Antibody Fv designs against a Flavobacteriales TerB family tellurite resistance protein

Target sequence: MTAKEHLYYGFGQVIYSLSFSDGEIQEEEKRKLEELVTEIAGENNSSVIQVTHIIFQLLDKEQVFTTQEMLADGIKNMKLGDQYFTTDQKELFLRILLEVAEAFPPAVDEELEVVSEYKRAFNY

Starting design, numbered sequentially along each chain: VH: DVQLQESGPSLVKPSQTLSLTCSVTGDSKRRQPWSWIRKFPGNRLEYMGYVSYDGNAIYNPSLKSRISITRDTSKNQYYLDLNSVTTEDTATYYCANRNGYYWGQGTLVTVSA VL: DIVLTQSPATLSVTPGNSVSLSCRASQSVYQFLHWYQQKSHESPRLLIKFAKTRVSGIPSRFSGSGSGTDFTLSINSVETEDFGMYFCQQFDLFITTFGGGTKLEIK

A model of the two together, with the target as the first chain:
Amino acid sequence: MTAKEHLYYGFGQVIYSLSFSDGEIQEEEKRKLEELVTEIAGENNSSVIQVTHIIFQLLDKEQVFTTQEMLADGIKNMKLGDQYFTTDQKELFLRILLEVAEAFPPAVDEELEVVSEYKRAFNY
Amino acid sequence: DVQLQESGPSLVKPSQTLSLTCSVTGDSKRRQPWSWIRKFPGNRLEYMGYVSYDGNAIYNPSLKSRISITRDTSKNQYYLDLNSVTTEDTATYYCANRNGYYWGQGTLVTVSA
Amino acid sequence: DIVLTQSPATLSVTPGNSVSLSCRASQSVYQFLHWYQQKSHESPRLLIKFAKTRVSGIPSRFSGSGSGTDFTLSINSVETEDFGMYFCQQFDLFITTFGGGTKLEIK
Repeated sequence: MTAKEHLYYGFGQVIYSLSFSDGEIQEEEKRKLEELVTEIAGENNSSVIQVTHIIFQLLDKEQVFTTQEMLADGIKNMKLGDQYFTTDQKELFLRILLEVAEAFPPAVDEELEVVSEYKRAFNY
Repeated sequence: DVQLQESGPSLVKPSQTLSLTCSVTGDSKRRQPWSWIRKFPGNRLEYMGYVSYDGNAIYNPSLKSRISITRDTSKNQYYLDLNSVTTEDTATYYCANRNGYYWGQGTLVTVSA
Repeated sequence: DIVLTQSPATLSVTPGNSVSLSCRASQSVYQFLHWYQQKSHESPRLLIKFAKTRVSGIPSRFSGSGSGTDFTLSINSVETEDFGMYFCQQFDLFITTFGGGTKLEIK
């Protein structure tokens, strides 16, 4: 993967850890997630919209990572793409995390953990 | 479609505990966090805190020693307890979801002897 | 703690004219700033989320701008139902605060 691909793949892992690590997603929920991300990022931000497809790929695979390991690997991958990770994108990604957690609430306090780790890693 | 209603006493004496209930009805997401906010005379708003679905609460540090926000998910009710009140706690109290889309009507609580 | 300073405290306007309300943060809050309207005897109503995003159902005459420390709520062609209080809020899962408010009143 290129550095830019690491950034978006890693973000997909972080969102997966936040709201989707408990398993299967219905087709209606896939569409809801795509619409939400498109509204936030804008229809012309194809790279950010592609993150939803990364999440769907992760859902289709049998995961050997725990939620915490997936989060850590996601943050690591995002750091490998740091040269493409502008201040505006860091803010956009944090907003996406917050709005996804609202639309797809986690079963436990994973929201605070994921957001805290994100903020620590990217200097919020 | 989502409706919030605050209930509880309108008058509380100094040093007592102010206890309020927020009842949530309609097509609400039961897993979302619920907040308490108050408006003082003079129109100043203060965010008091919220409780998450799993029962963890985040409080305004200025209130941390006196405040408790809890929930009963079976009744879809959320509770505010504010201990050791003074006249400075006189305010209109609102419950709301954390993202601010749904608000109750507010209830005025006066603290006086 | 983050302090949000709203100015002016009171803004008098003739309906049909446009206004801008200011919110300044004591440190960067990035785009994580919301705007609320509260009319007399009503609960607050969320107008703008994340500095610039108008909430569904809010008239297009309301718009938000800014990031970092300086934020503006603009109301183009103020209508009579727009009079009331306006608050900015710094939104965070850990620390959240409101500004002191701007009263929008008829001139």

All structures and outcomes here were computed, so they describe predicted interfaces and no measured affinity.

The first variant paired VH R31K with VH N99M and was predicted to be harmless. Lysine grazed the target's P105 as arginine had, and methionine took over the asparagine's packing against the target's E102. With those contacts preserved and nothing gained, the starting design remained the incumbent.

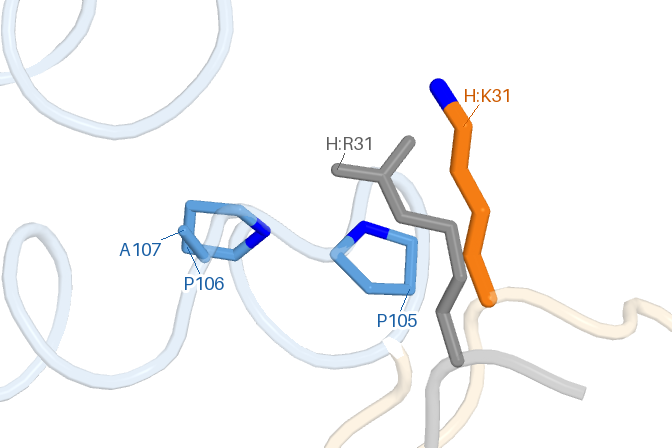
VH R31K beside target P105, P106 and A107, with the old side chain gray, the new one orange and target residues blue. Throughout, dashed lines are the polar contacts of just the one model drawn; the text counts only contacts that most of the models share.

VL T53V ranked far worse. The threonine, in CDR-L2, had hydrogen-bonded to the target's R95, and the variant could not be placed reliably on the target. Valine has nearly the same shape but lacks the hydroxyl, which suggests that this polar contact mattered.

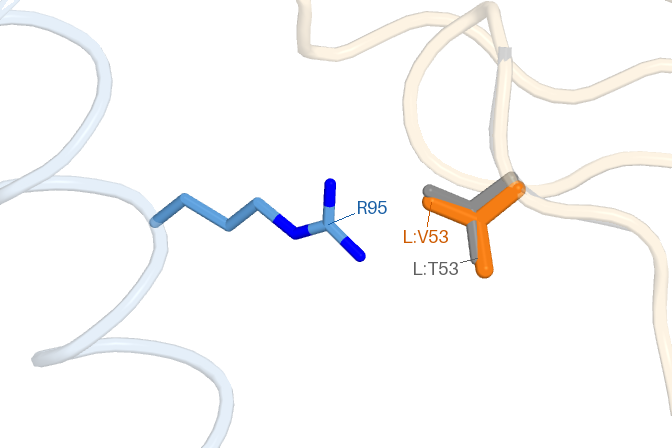
VL T53V and target R95, overlaid on the incumbent's pose.

Together, VH R31L and VL D92S were predicted to be very harmful, leaving the binding mode uncertain. VH R31 had only brushed the target's P105, whereas VL D92 had formed a salt bridge with its K119. Losing that charge pair is a plausible cause, although the edits were not separated.

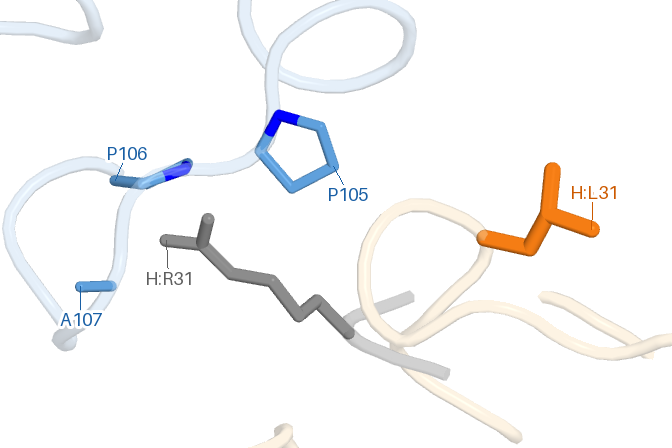
VH R31L near target P105, P106 and A107, overlaid on the incumbent's pose.

The combination of VH R31M and VL F32E also ranked far worse, with no dependable pose. VL F32 had packed against the target's L94 and R95. Glutamate would replace that aromatic surface with a charge beside a leucine, probably a poor exchange, but the methionine may have contributed too.

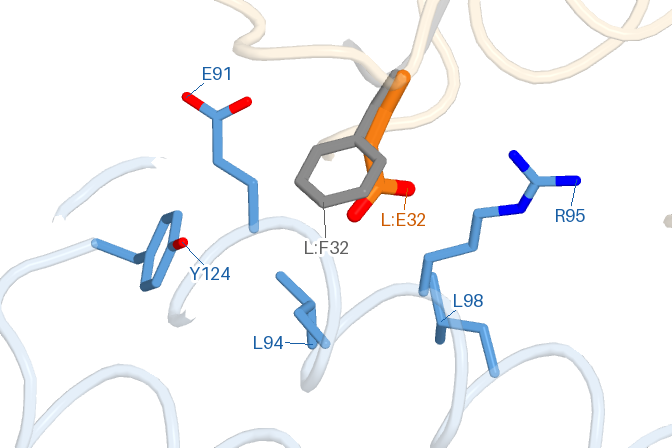
VL F32E among target E91, L94, R95, L98 and Y124, overlaid on the incumbent's pose.

VH S52N with VL Y30V was predicted to be strongly harmful, and no convincing complex emerged. The serine had made no consistent target contact, while the tyrosine had lain against the target's E91 and Y124. Valine may have been too short to reach them, or asparagine may have crowded CDR-H2.

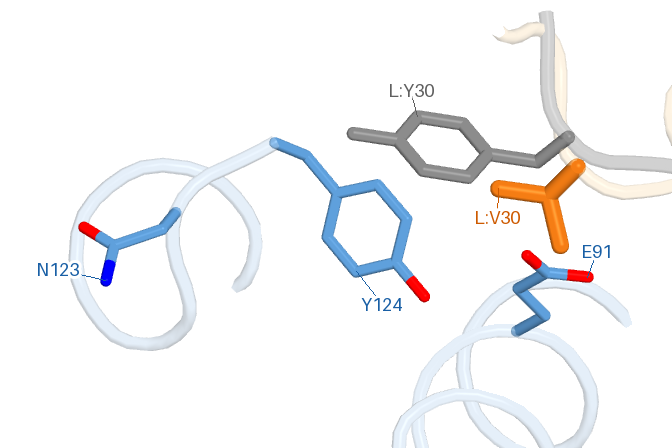
VL Y30V near target E91, N123 and Y124, overlaid on the incumbent's pose.

A variant carrying VH I58H and VL L93V ranked far below the incumbent, and its placement was unresolved. VH I58 had lightly touched the target's L112, and VL L93 had packed against its L98, E111 and V115. Both edits altered aliphatic side chains facing a largely hydrophobic patch, so neither could be singled out.

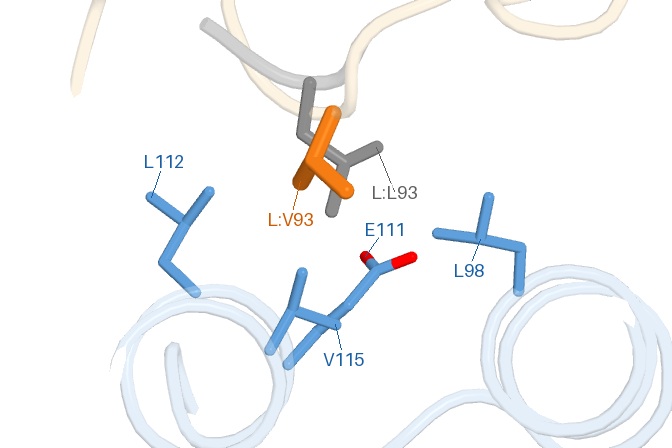
VL L93V with target L98, E111, L112 and V115, overlaid on the incumbent's pose.

VL L93P was predicted to be helpful and became the incumbent. Proline kept the packing on the target's L98 but gave up E111 and V115. The gains appeared on the other chain, where VH Y53 now packed against the target's P106 and A107 and hydrogen-bonded to the A107 backbone. Proline restricts the backbone, and a differently set CDR-L3 may have let CDR-H2 settle onto this target loop.

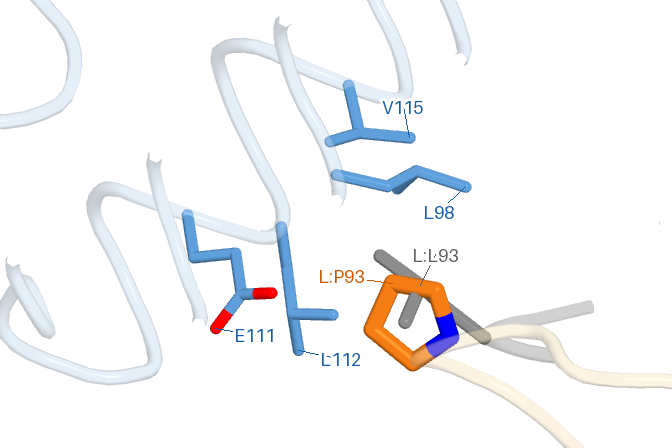
VL L93P with target L98, E111, L112 and V115.

On that background, VH S52I ranked far worse. The serine had just skimmed the target's P106 and V108, and isoleucine packed against its D109. Meanwhile VH Y53 lost its P106 packing and its hydrogen bond to A107, and VH D54 came off A107. The branched side chain apparently pushed its neighbours away from the target loop, costing more than it added.

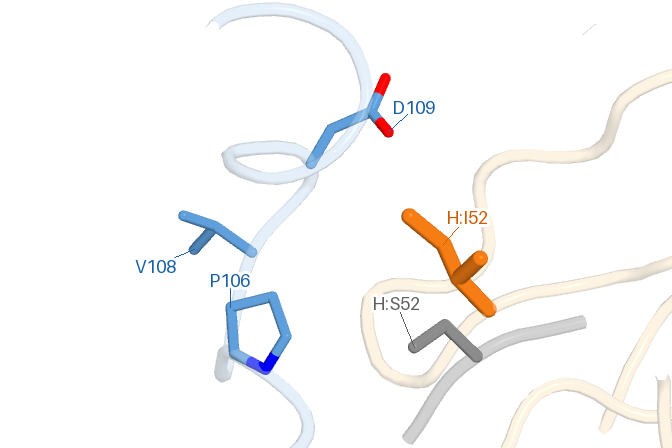
VH S52I beside target P106, V108 and D109.

Combining VH N99S with VL Y30D was predicted to be very harmful, and the model found no trustworthy pose. Both edits shortened packing residues, VH N99 on the target's E102 and VL Y30 on its E91 and Y124. Aspartate would also bring a negative charge toward E91, though its share of the loss is unknown.

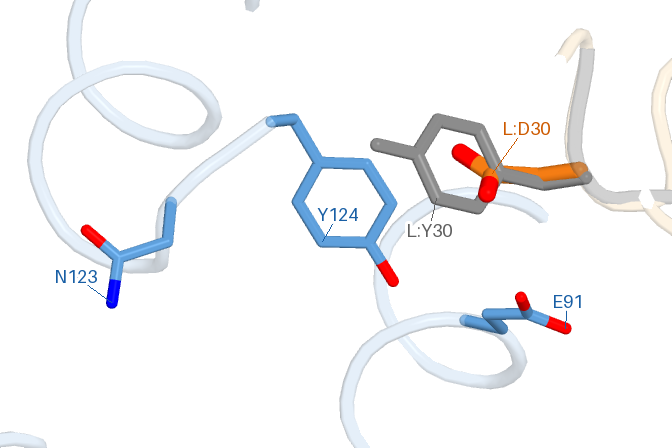
VL Y30D near target E91, N123 and Y124, overlaid on the incumbent's pose.

VL F94E ranked about level with the incumbent and was not carried forward. Phenylalanine had packed against the target's L112, V115 and S116, while glutamate only grazed L112. VL P93 picked up packing on L112, perhaps in compensation, but VH Y53 lost its hydrogen bond to the target's A107, and VH K29 came close to the target's like-charged K32. These contacts do not explain why the exchange cost so little.

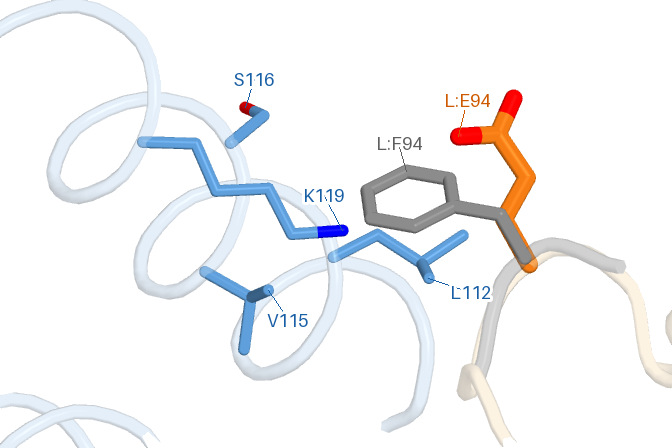
VL F94E with target L112, V115, S116 and K119.

The pair VH R98H and VL Y30E ranked far worse and gave no reliable binding mode. VH R98, in CDR-H3, had formed salt bridges with the target's E102 and E111, which a shorter, mostly neutral histidine would struggle to keep. Glutamate at VL 30 would swap a packing ring for a charge near the target's E91. Either change could have been responsible.

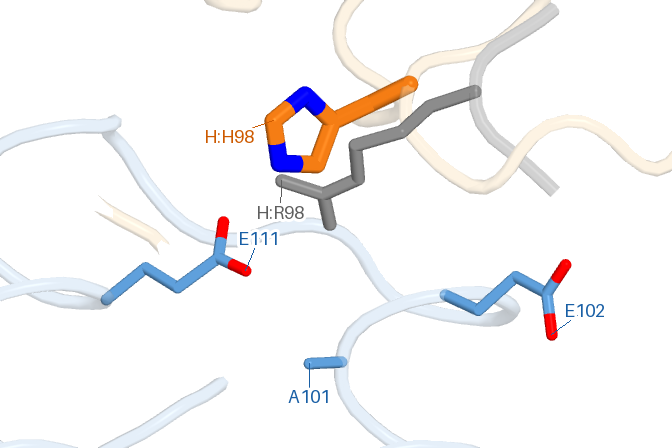
VH R98H near target A101, E102 and E111.

VH R98F alone was predicted to be severely harmful, with the Fv again lacking a settled position. Phenylalanine offers bulk but cannot pair with the target's E102 and E111. This single edit pointed to a need for a long, positively charged side chain between those glutamates.

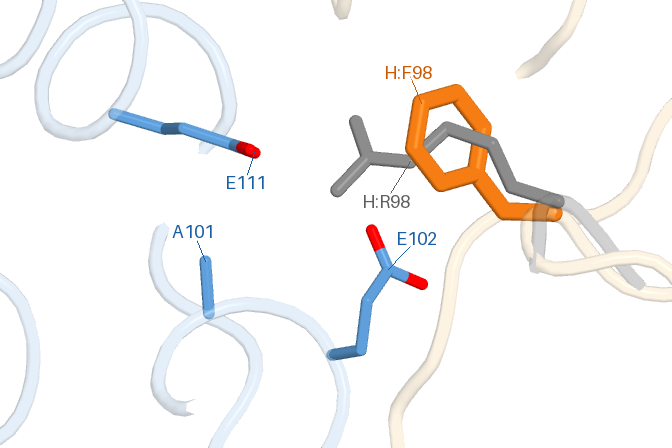
VH R98F near target A101, E102 and E111, overlaid on the incumbent's pose.

With VL F91R, the design ranked far worse and could not be docked with confidence. The phenylalanine, in CDR-L3, had packed against the target's L98. Although the target's E102 lies nearby, any attraction to it presumably failed to repay putting a charge against leucine in place of a ring.

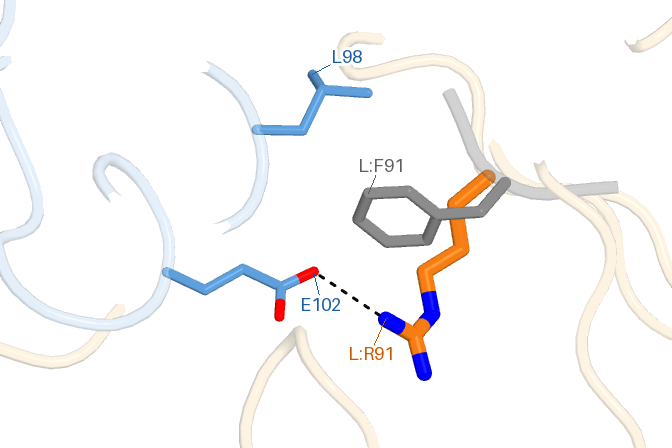
VL F91R beside target L98 and E102.

VH D54L plus VL T53Q was predicted to be highly harmful, leaving the pose in doubt. VH D54 had packed on the target's A107 and hydrogen-bonded to the V108 backbone, a bond leucine's side chain cannot make. Glutamine at VL 53 is polar but may be too long to reproduce the threonine's bond to the target's R95. The variant did not distinguish these possibilities.

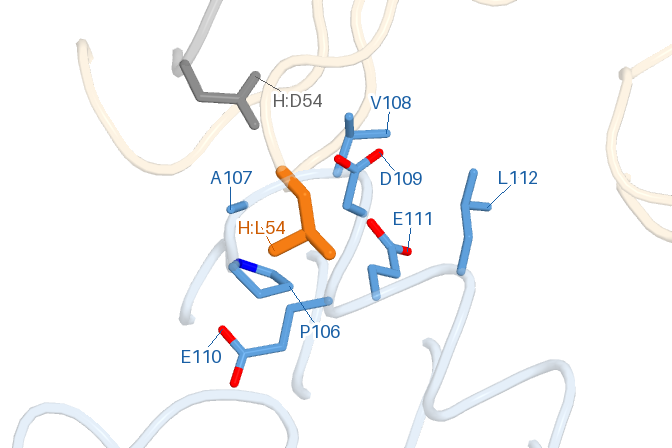
VH D54L along target residues P106 to L112, overlaid on the incumbent's pose.

VH K29N with VH R31K ranked better, and both CDR-H1 edits joined VL L93P in the new incumbent. VH K29 had held no stable target contact, whereas asparagine packed against the target's P105. Lysine at VH 31 kept the P105 packing that arginine had by then acquired. The added contact, and perhaps the removal of a positive charge that had earlier approached the target's K32, could explain the gain, but neither edit was tested alone.

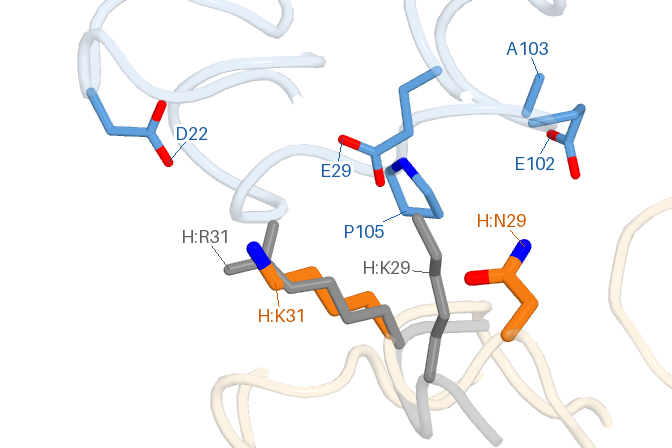
VH K29N and VH R31K with target D22, E29, E102, A103 and P105.

Adding VL Q31N and VL F94E was predicted to be very harmful, and no credible pose remained. VL Q31 had only skirted the target's E91, L92 and R95, while VL F94 had covered its L112, V115 and S116. Since VL F94E had been tolerated on the previous incumbent, the loss may have reflected VL Q31N, the combination or the changed background.

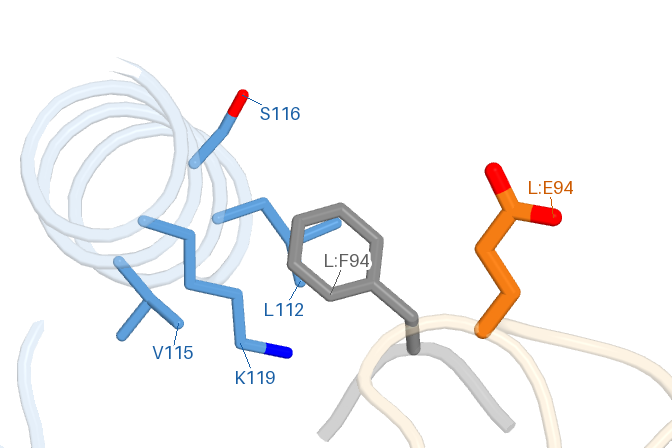
VL F94E with target L112, V115, S116 and K119, overlaid on the incumbent's pose.

By itself, VL Q31N ranked worse. The pose shifted, with asparagine hydrogen-bonding to the backbone of the target's E39 instead of lying near E91, L92 and R95, and VH N29 lost its packing on the target's P105. The glutamine's light contacts do not readily explain such a move. The milder loss suggested that VL F94E had added to the damage in the paired variant.

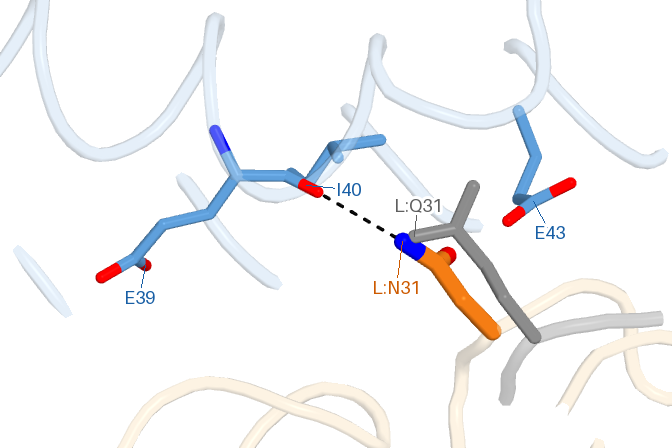
VL Q31N with target E39, I40 and E43, the incumbent overlaid on the variant's pose.

The best design overall carried VL L93P, VH K29N and VH R31K. It ranked far better than the start, with a confidently predicted interface.

Final design: VH: DVQLQESGPSLVKPSQTLSLTCSVTGDSNRKQPWSWIRKFPGNRLEYMGYVSYDGNAIYNPSLKSRISITRDTSKNQYYLDLNSVTTEDTATYYCANRNGYYWGQGTLVTVSA VL: DIVLTQSPATLSVTPGNSVSLSCRASQSVYQFLHWYQQKSHESPRLLIKFAKTRVSGIPSRFSGSGSGTDFTLSINSVETEDFGMYFCQQFDPFITTFGGGTKLEIK

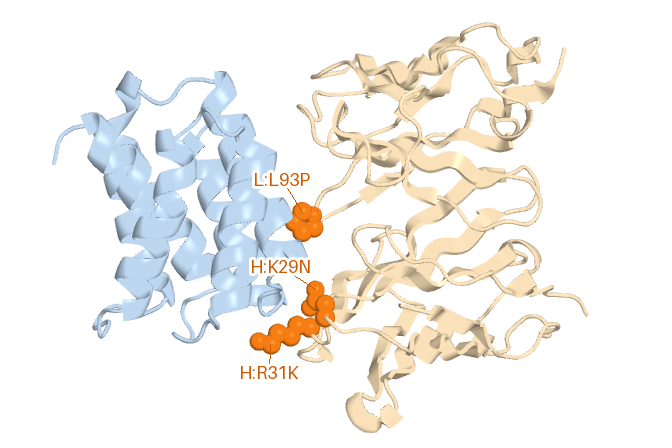
The final complex, with the target pale blue, the binder pale orange and side chains that differ from the start as orange spheres.

The predictions favored a binder that covers the target's helical surface with VL and holds the P105 to V108 stretch with VH. Single edits gave the clearest support to arginine at VH 98 for the target's E102 and E111, a threonine hydroxyl at VL 53 for its R95, and phenylalanine at VL 91 and proline at VL 93 near its L98. They also favored a small residue at VH 52, leaving room for VH Y53 and D54 against the target loop, and glutamine over asparagine at VL 31. VH N29 and K31 were favored as a pair against the target's P105.

The aromatic packing of VL Y30 and F32, the VL D92 salt bridge to the target's K119 and the VH D54 backbone hydrogen bond looked worth keeping, though each was changed only alongside another edit. VL K49 and F50, facing the target's E99, went untested, while VL 94 tolerated glutamate in one background and VH 99 tolerated methionine in a paired variant. The predictions argued against removing the charge at VH 98 or the hydroxyl at VL 53, adding bulk at VH 52, and replacing the ring at VL 91 with a positive charge.